The target was an eCIS core domain-containing protein from Candidatus Methanollivieraceae, possibly a single domain of the full protein, and the binder was a nanobody.

Target sequence: MKILEDTKNLLSPFFPNLNLEEVLLIDGSIIGKVIMTLFGASAITFGDKIYFAERLDQSNFFNMALIGHELVHVEQYKKLGMVRFLIRYLLEFVVNLRKERTCRKAYMAISFEREAYQTEEMIFDLLISSELPRPEQ

Starting nanobody sequence: QVQLQESGGGLVQPGGSLRLSCAASGFTLDDYNMRWYRQAPGEEREFVAFIMWRSGFTNYADSVKGRFTISRDNGKNTLYLQMNSLKPEDTAVYFCVAYDENFNASWGQGTQVTVSS

Computed backbone of the complex, before any changes:
Amino acid sequence: MKILEDTKNLLSPFFPNLNLEEVLLIDGSIIGKVIMTLFGASAITFGDKIYFAERLDQSNFFNMALIGHELVHVEQYKKLGMVRFLIRYLLEFVVNLRKERTCRKAYMAISFEREAYQTEEMIFDLLISSELPRPEQ
Amino acid sequence: QVQLQESGGGLVQPGGSLRLSCAASGFTLDDYNMRWYRQAPGEEREFVAFIMWRSGFTNYADSVKGRFTISRDNGKNTLYLQMNSLKPEDTAVYFCVAYDENFNASWGQGTQVTVSS
Repeated sequence: MKILEDTKNLLSPFFPNLNLEEVLLIDGSIIGKVIMTLFGASAITFGDKIYFAERLDQSNFFNMALIGHELVHVEQYKKLGMVRFLIRYLLEFVVNLRKERTCRKAYMAISFEREAYQTEEMIFDLLISSELPRPEQ
Repeated sequence: QVQLQESGGGLVQPGGSLRLSCAASGFTLDDYNMRWYRQAPGEEREFVAFIMWRSGFTNYADSVKGRFTISRDNGKNTLYLQMNSLKPEDTAVYFCVAYDENFNASWGQGTQVTVSS
């Protein structure tokens, strides 16, 4: 499935150089379920395809922010190319695994993943500031 | 019905440590984005720490990086804030907040932290 119009409108300011129409979302995927089991991650990206473990409801604001997370990976693939991105990703994971002793912690420390999580938080902050009551002073 | 209750606040000397707890009922913590905020008298509410839904990704305000650690224990359905190297400027009421998938915020009642010699 493709990214829905409301989700594109939210996310396009974060990705001015990315054609969001070319991105494919694949939910309920076996690949996504394996990654969730190993790392606790809800999605994984290869090139311009994003695989989700569960059925994806794009009206859910958590999922809009998660799509934004994975779009950071789409940009990283475009900047480095598939081979260099995957090699650097795997090397960082292996180095982190020797230090952290768990797949989840090793995954969370990967520089590519930290960049994506920082963007996901920024999108979440935008959503709560525009849709929810502000915290009281 | 989502309910949050903070505890663990108190009076501590500068350089001391406290661990705040936020016990949740009516929901499972890993289904929510969780934050700690603080508010000193006469000040606006300030972001302190964030832990992201299911992933466990964390981020902090610059003023507390390296000193505070947010964590959760899903078995106890409890969010924590470990506060080390406390300073007088950390004196505030600390609140935990849960944000659901529709951005509804559920606030705790707050716990007072006072850092004074």

The site was mostly helical. On the target, Phe61, Phe62, Phe124, Leu127 and Ile128 formed a hydrophobic patch, next to the acidic Glu120, Glu121 and Asp125, with Arg104, Met108 and Tyr117 farther along. The nanobody's CDR3 covered the hydrophobic patch, its Arg35 made salt bridges with the target's Glu121 and Asp125, and its CDR2 reached toward Arg104. Residues are numbered sequentially along each chain, without an antibody numbering scheme. All structures and effects on binding described here came from computational prediction, and none was measured.

## Step 1: S55T

S55T, in CDR2, was predicted to weaken binding relative to the starting design. The binder's Ser55 had made a backbone hydrogen bond to the target's Arg104 and rested against Tyr117. Threonine keeps the hydroxyl but branches at the beta carbon, which may have suited this turn poorly. The variant could not be placed reliably on the target, so that remained a guess.

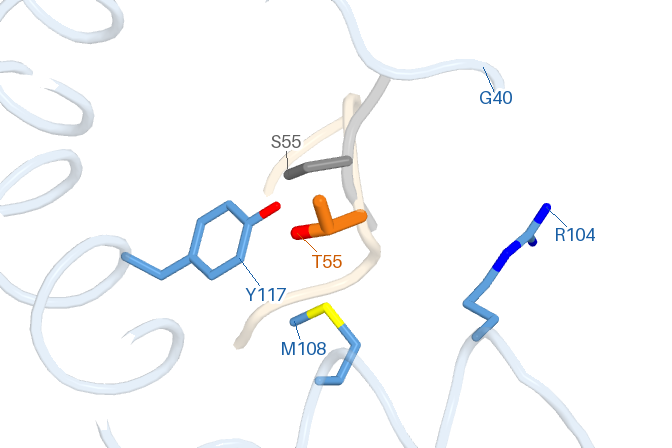
S55T near the target's Arg104, Met108 and Tyr117, with the old side chain in gray, the new one in orange and target residues in blue. Only one of the repeated predictions is pictured each time, with dashes for its possible hydrogen bonds; the discussion ignores those that don't recur across predictions.

## Step 2: F103Y

With F103Y, in CDR3, predicted binding was essentially unchanged. The binder's Phe103 had lain against the target's Phe61, Phe124, Leu127, Ile128 and Glu131. Tyrosine preserves the ring and adds a hydroxyl, but its position was too uncertain to show how that group was accommodated. The starting design remained the current lead.

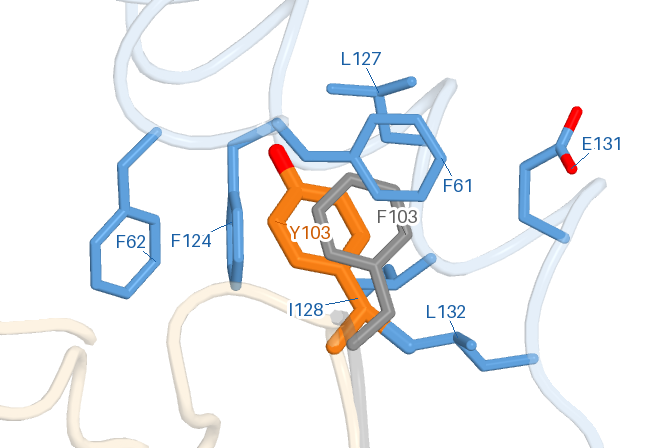
F103Y among the target's Phe61, Phe62, Phe124, Leu127 and Ile128.

## Step 3: F57M

F57M came out behind in the prediction. In CDR2, Phe57 had covered the target's Met108, Tyr117 and Gln118. No dependable pose emerged for the variant, but a flexible methionine would plausibly fill this space less well than a flat, rigid ring. Phenylalanine stayed.

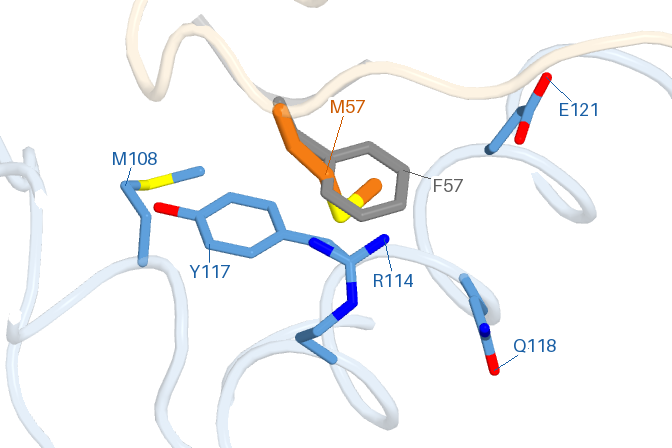
F57M overlaid on the earlier design's pose, beside the target's Met108, Tyr117 and Gln118.

## Step 4: Y99D

Predicted binding was reduced by Y99D, in CDR3. The binder's Tyr99 had contacted the target's Phe124 and Ile128. The variant's placement was uncertain, though the chemistry suggested a cause: aspartate removed the ring and put a negative charge by a hydrophobic patch on an already acidic helix. The substitution was dropped.

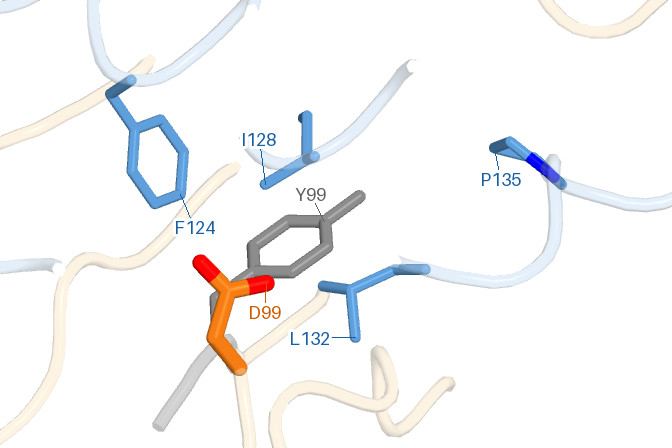
Y99D overlaid on the earlier design's pose, near the target's Phe124 and Ile128.

## Step 5: N33Y

N33Y, in CDR1, was predicted to strengthen binding. Asn33 had touched the target's Phe62 and Phe124, and tyrosine kept both while extending to Ile128. An aromatic ring was probably a better partner for these residues than a small polar amide. Nearby, the binder's Met52 traded contact with the target's Tyr117 for Phe124, and the binder's Tyr99 lost its contact with Phe124. This variant became the current lead.

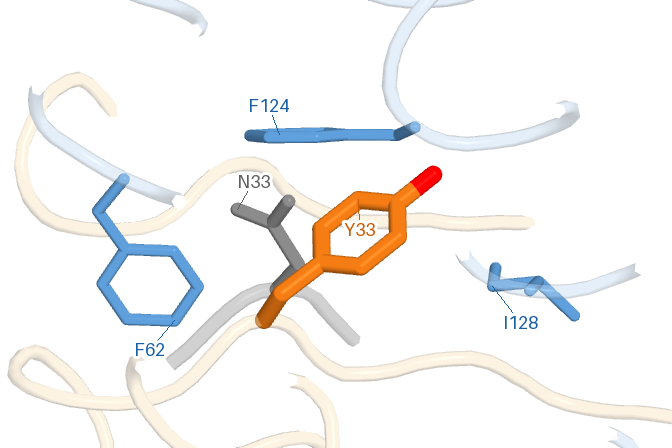
N33Y with the target's Phe62, Phe124 and Ile128.

## Step 6: G56N and F57M

Together, G56N and F57M reduced predicted binding relative to the current lead. In CDR2, Gly56 had only grazed the target's Arg104, while Phe57 had lain on Met108 and Tyr117. The variant had no reliable pose. Since F57M had already fallen behind on its own, the loss of the ring may have been enough, and the effect of the asparagine could not be separated. Neither was kept.

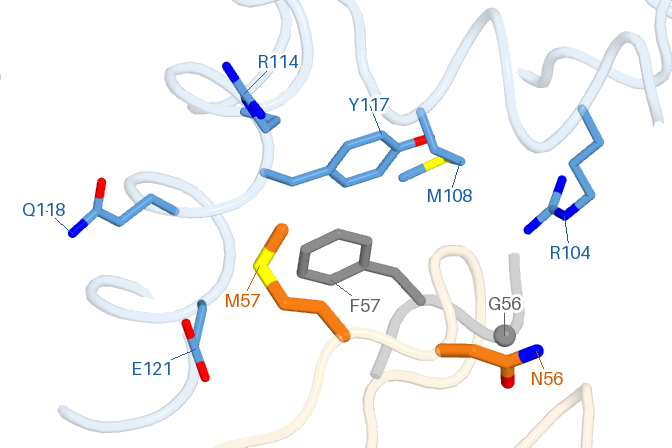
G56N and F57M near the target's Arg104, Met108 and Tyr117.

## Step 7: F103Y

F103Y, now tried alongside Tyr33, came out far behind in the prediction. In the current lead, the binder's Phe103 was surrounded by the target's Phe61, Phe62, Phe124, Leu127 and Ile128, and tyrosine again gave no trustworthy placement. The same substitution had been neutral in step 2. Perhaps the ring was more enclosed once Tyr33 was present, making a hydroxyl costlier to bury. Phe103 was retained.

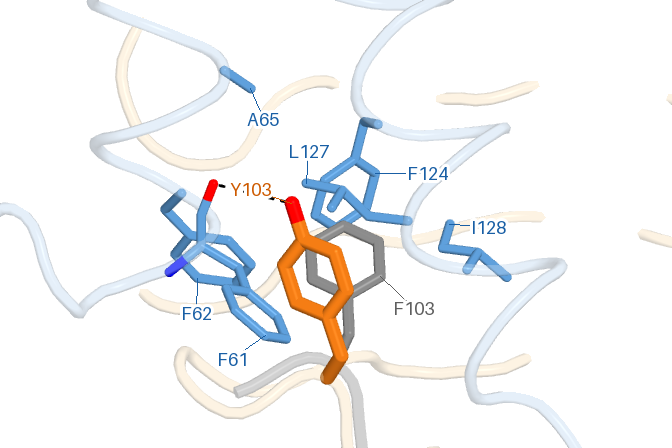
F103Y with the target's Phe61, Phe62, Ala65, Phe124, Leu127 and Ile128.

## Step 8: A105L

A105L was predicted to weaken binding sharply. Ala105, in CDR3, had made no consistent contact with the target, and the leucine variant could not be positioned with confidence, so contacts did not explain the result. The larger side chain may have disturbed the loop that presented Phe103. Alanine stayed.

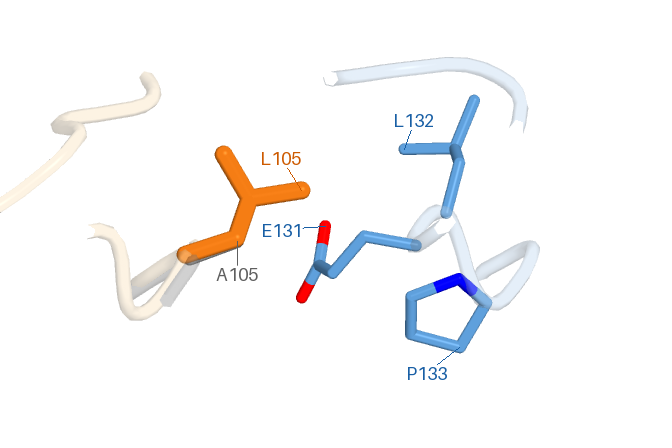
A105L overlaid on the earlier design's pose, near the target's Glu131, Leu132 and Pro133.

## Step 9: W53R

Predicted binding was greatly improved by W53R, in CDR2. Tryptophan and arginine both lay against the target's Phe62, so the visible differences were mostly among the neighbours. The binder's Tyr32 now reached Phe62, its Tyr33 hydrogen-bonded to the target's Glu120, and its Arg35 touched the target's Phe124, which Met52 no longer did.

Arginine can lay its guanidinium group on an aromatic ring, and its charge complements an acidic surface. Those properties may have let CDR1 settle more closely, although Arg53 showed no salt bridge of its own. The substitution joined Tyr33 in the current lead.

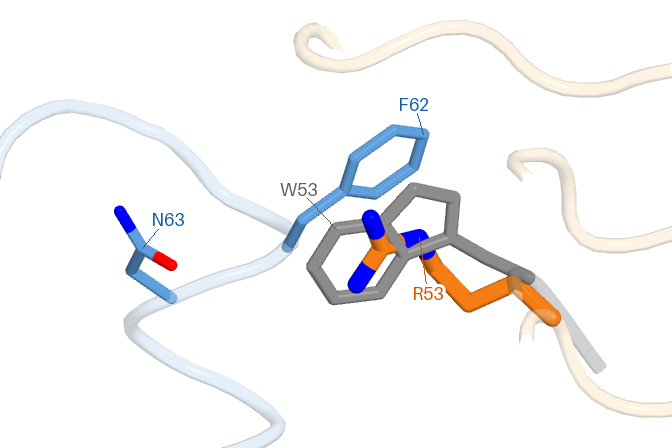
W53R beside the target's Phe62 and Asn63.

## Step 10: E101P and N102Y

The CDR3 pair E101P and N102Y left predicted binding about the same. Proline preserved Glu101's main-chain hydrogen bond with the target's Phe61 and its contact with Phe62, but lost the hydrogen bond to Asn60. The binder's Asn102 had scarcely met Phe61, whereas Tyr102 lay against the target's Asn60, Arg134 and Pro135 and made a backbone hydrogen bond to Arg134. A gain at one position may have offset a loss at the other. The current lead did not change.

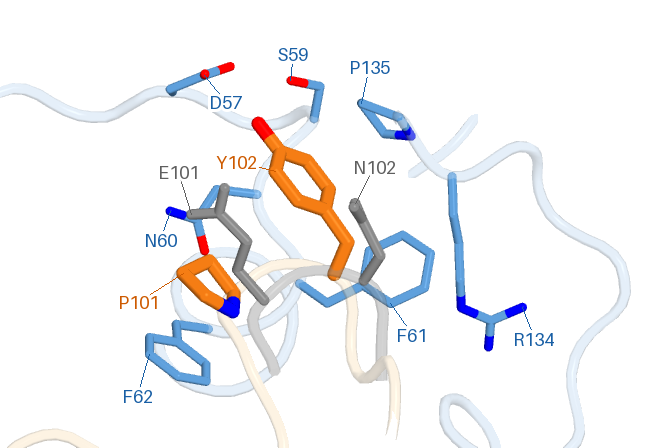
E101P and N102Y with the target's Asn60, Phe61, Phe62, Arg134 and Pro135.

## Step 11: S55P and N102Y

S55P combined with N102Y came out ahead in the prediction. Pro55 kept the serine's backbone hydrogen bond to the target's Arg104 and its contact with Tyr117, and added packing against Arg104, Tyr107 and Met108. Unlike the threonine of step 1, proline may have fixed the turn in a suitable shape while offering a compact nonpolar surface.

Tyr102 again reached the target's Asn60, Arg134 and Pro135, with the backbone hydrogen bond to Arg134, and also packed against Phe61. Elsewhere, the binder's Tyr33 gained packing on Glu120, Arg35 recovered its salt bridge to Glu121, and Phe57 exchanged Gln118 for Arg114. Neither substitution was tested alone, so the credit belonged to the pair, and both were carried forward.

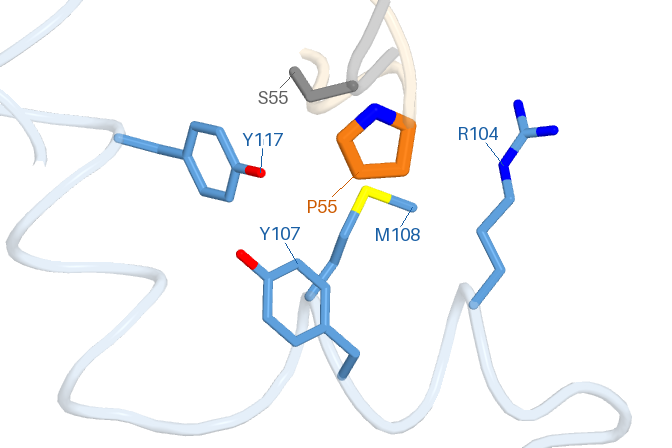
S55P with the target's Arg104, Tyr107, Met108 and Tyr117.

## Step 12: G56D and D100G

G56D with D100G reduced predicted binding substantially. Like the glycine before it, Asp56 only brushed the target's Met108, and it made no salt bridge despite also skimming Arg104. Position 100, in CDR3, remained marginal to the target's Phe62. The losses appeared at other binder residues: Pro55 gave up its hydrogen bond and packing with Arg104, and Tyr33 its packing on Glu120. Either substitution could have altered a loop's shape, and both were discarded.

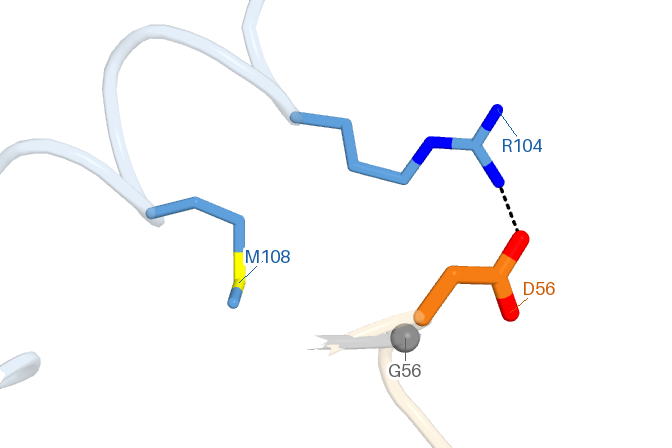
G56D near the target's Arg104 and Met108.

## Step 13: M52I

M52I was predicted to weaken binding. In CDR2, Met52 had stretched across the target's Tyr117, Glu120 and Glu121. Isoleucine no longer reached Glu121, and the binder's Phe57 lost contact with the target's Met108. The shorter, branched side chain probably fitted along this helix less well, and methionine was kept.

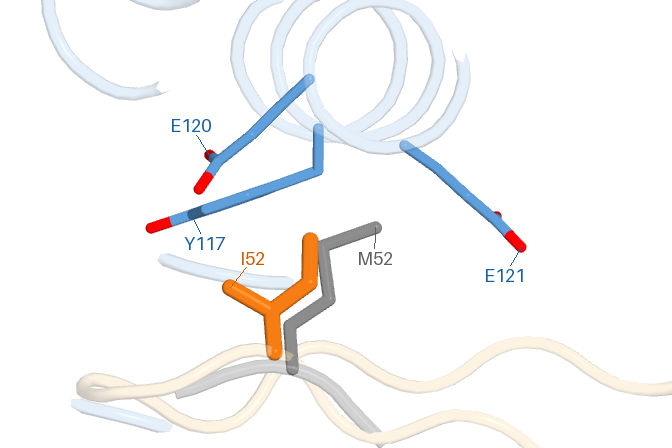
M52I against the target's Tyr117, Glu120 and Glu121.

## Step 14: R53L

With R53L, the design came out far behind in the prediction. Leucine still contacted the target's Phe62, but the binder's Tyr32 lost that residue, Tyr33 lost both its hydrogen bond and its packing with Glu120, and Met52 returned to Phe124. This largely reversed the rearrangement of step 9. Since tryptophan and leucine both touched Phe62, hydrophobic contact alone seemed insufficient, pointing to arginine's charge or shape. Arg53 stayed.

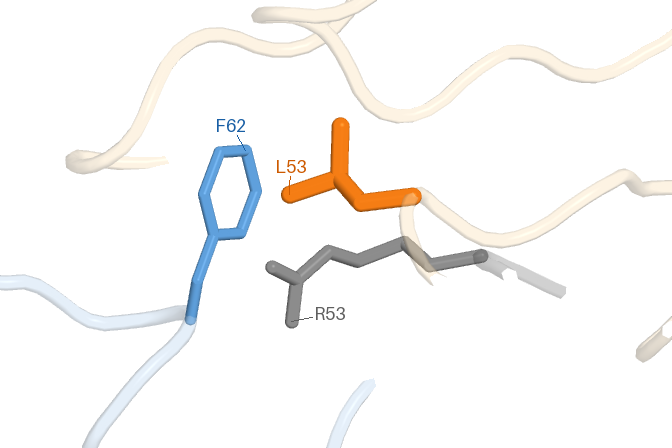
R53L beside the target's Phe62.

## Step 15: G56R

G56R was predicted to weaken binding markedly. Arginine had no more than glycine's glancing contact with the target's Met108. Meanwhile, the binder's Pro55 lost its backbone hydrogen bond to Arg104, Tyr32 came away from Phe62, and Tyr33 stopped packing on Glu120. Repulsion from the target's Arg104 was conceivable, but the same hydrogen bond had vanished in the variant carrying aspartate here, which suggested a backbone effect. The current lead stood.

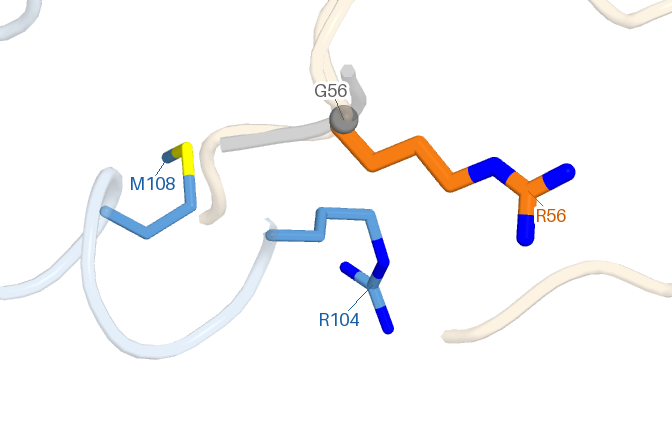
G56R near the target's Arg104 and Met108.

## Step 16: G56A

Predicted binding was also greatly reduced by G56A. Alanine itself hardly touched the target's Met108, yet the binder's Pro55 lost its hydrogen bond to Arg104 and its packing on Arg104 and Tyr107, picking up the target's Gly40 instead. A single methyl group sufficed, so charge was unlikely to be the common cause at this position. The turn probably needed backbone angles that only glycine adopts easily, and Gly56 was retained.

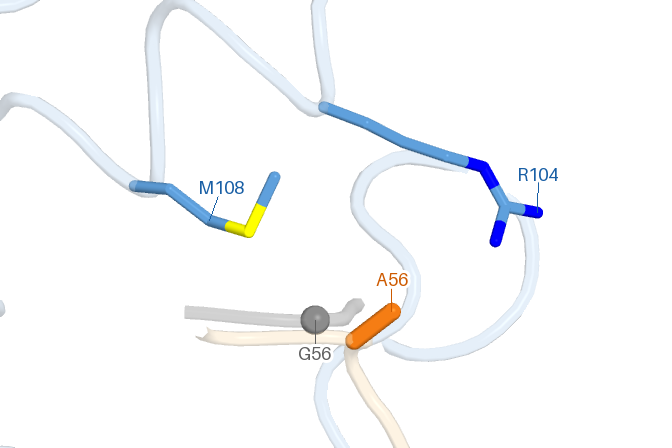
G56A near the target's Arg104 and Met108.

## The final design

The best design overall was that of step 11, carrying N33Y, W53R, S55P and N102Y. It came out far ahead of the starting nanobody in the prediction, with a confidently modelled interface.

Final sequence: QVQLQESGGGLVQPGGSLRLSCAASGFTLDDYYMRWYRQAPGEEREFVAFIMRRPGFTNYADSVKGRFTISRDNGKNTLYLQMNSLKPEDTAVYFCVAYDEYFNASWGQGTQVTVSS

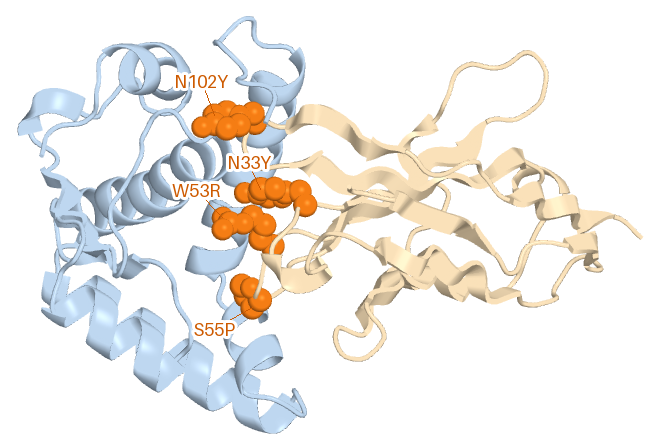
The whole final complex, with the target in pale blue, the binder in pale orange and the side chains that differ from the start as orange spheres.

On the target's hydrophobic patch around Phe61, Phe62, Phe124 and Ile128, the predictions favored aromatic binder residues: Tyr33, Tyr99 and Phe103. Beside Phe62 they preferred arginine at binder position 53, with Tyr32 in support. The target's acidic helix was met by hydrogen bonds from Tyr33 to Glu120 and from Asn59 to Glu121, salt bridges from Arg35, and packing from Phe50 and the long, unbranched Met52, although positions 32, 35, 50 and 59 were never varied.

Toward the target's Arg104, Met108 and Tyr117, the predictions favored a Pro55, Gly56, Phe57 turn. At the opposite edge, the binder's Glu101 held Asn60 and Phe61, and Tyr102 reached Arg134 and Pro135, with Pro55 and Tyr102 supported only as a pair. The predictions argued against replacing Gly56, beta-branched residues at 52 or 55, tryptophan or leucine at 53, methionine at 57, aspartate at 99, leucine at 105, and a hydroxyl on Phe103 once Tyr33 was in place.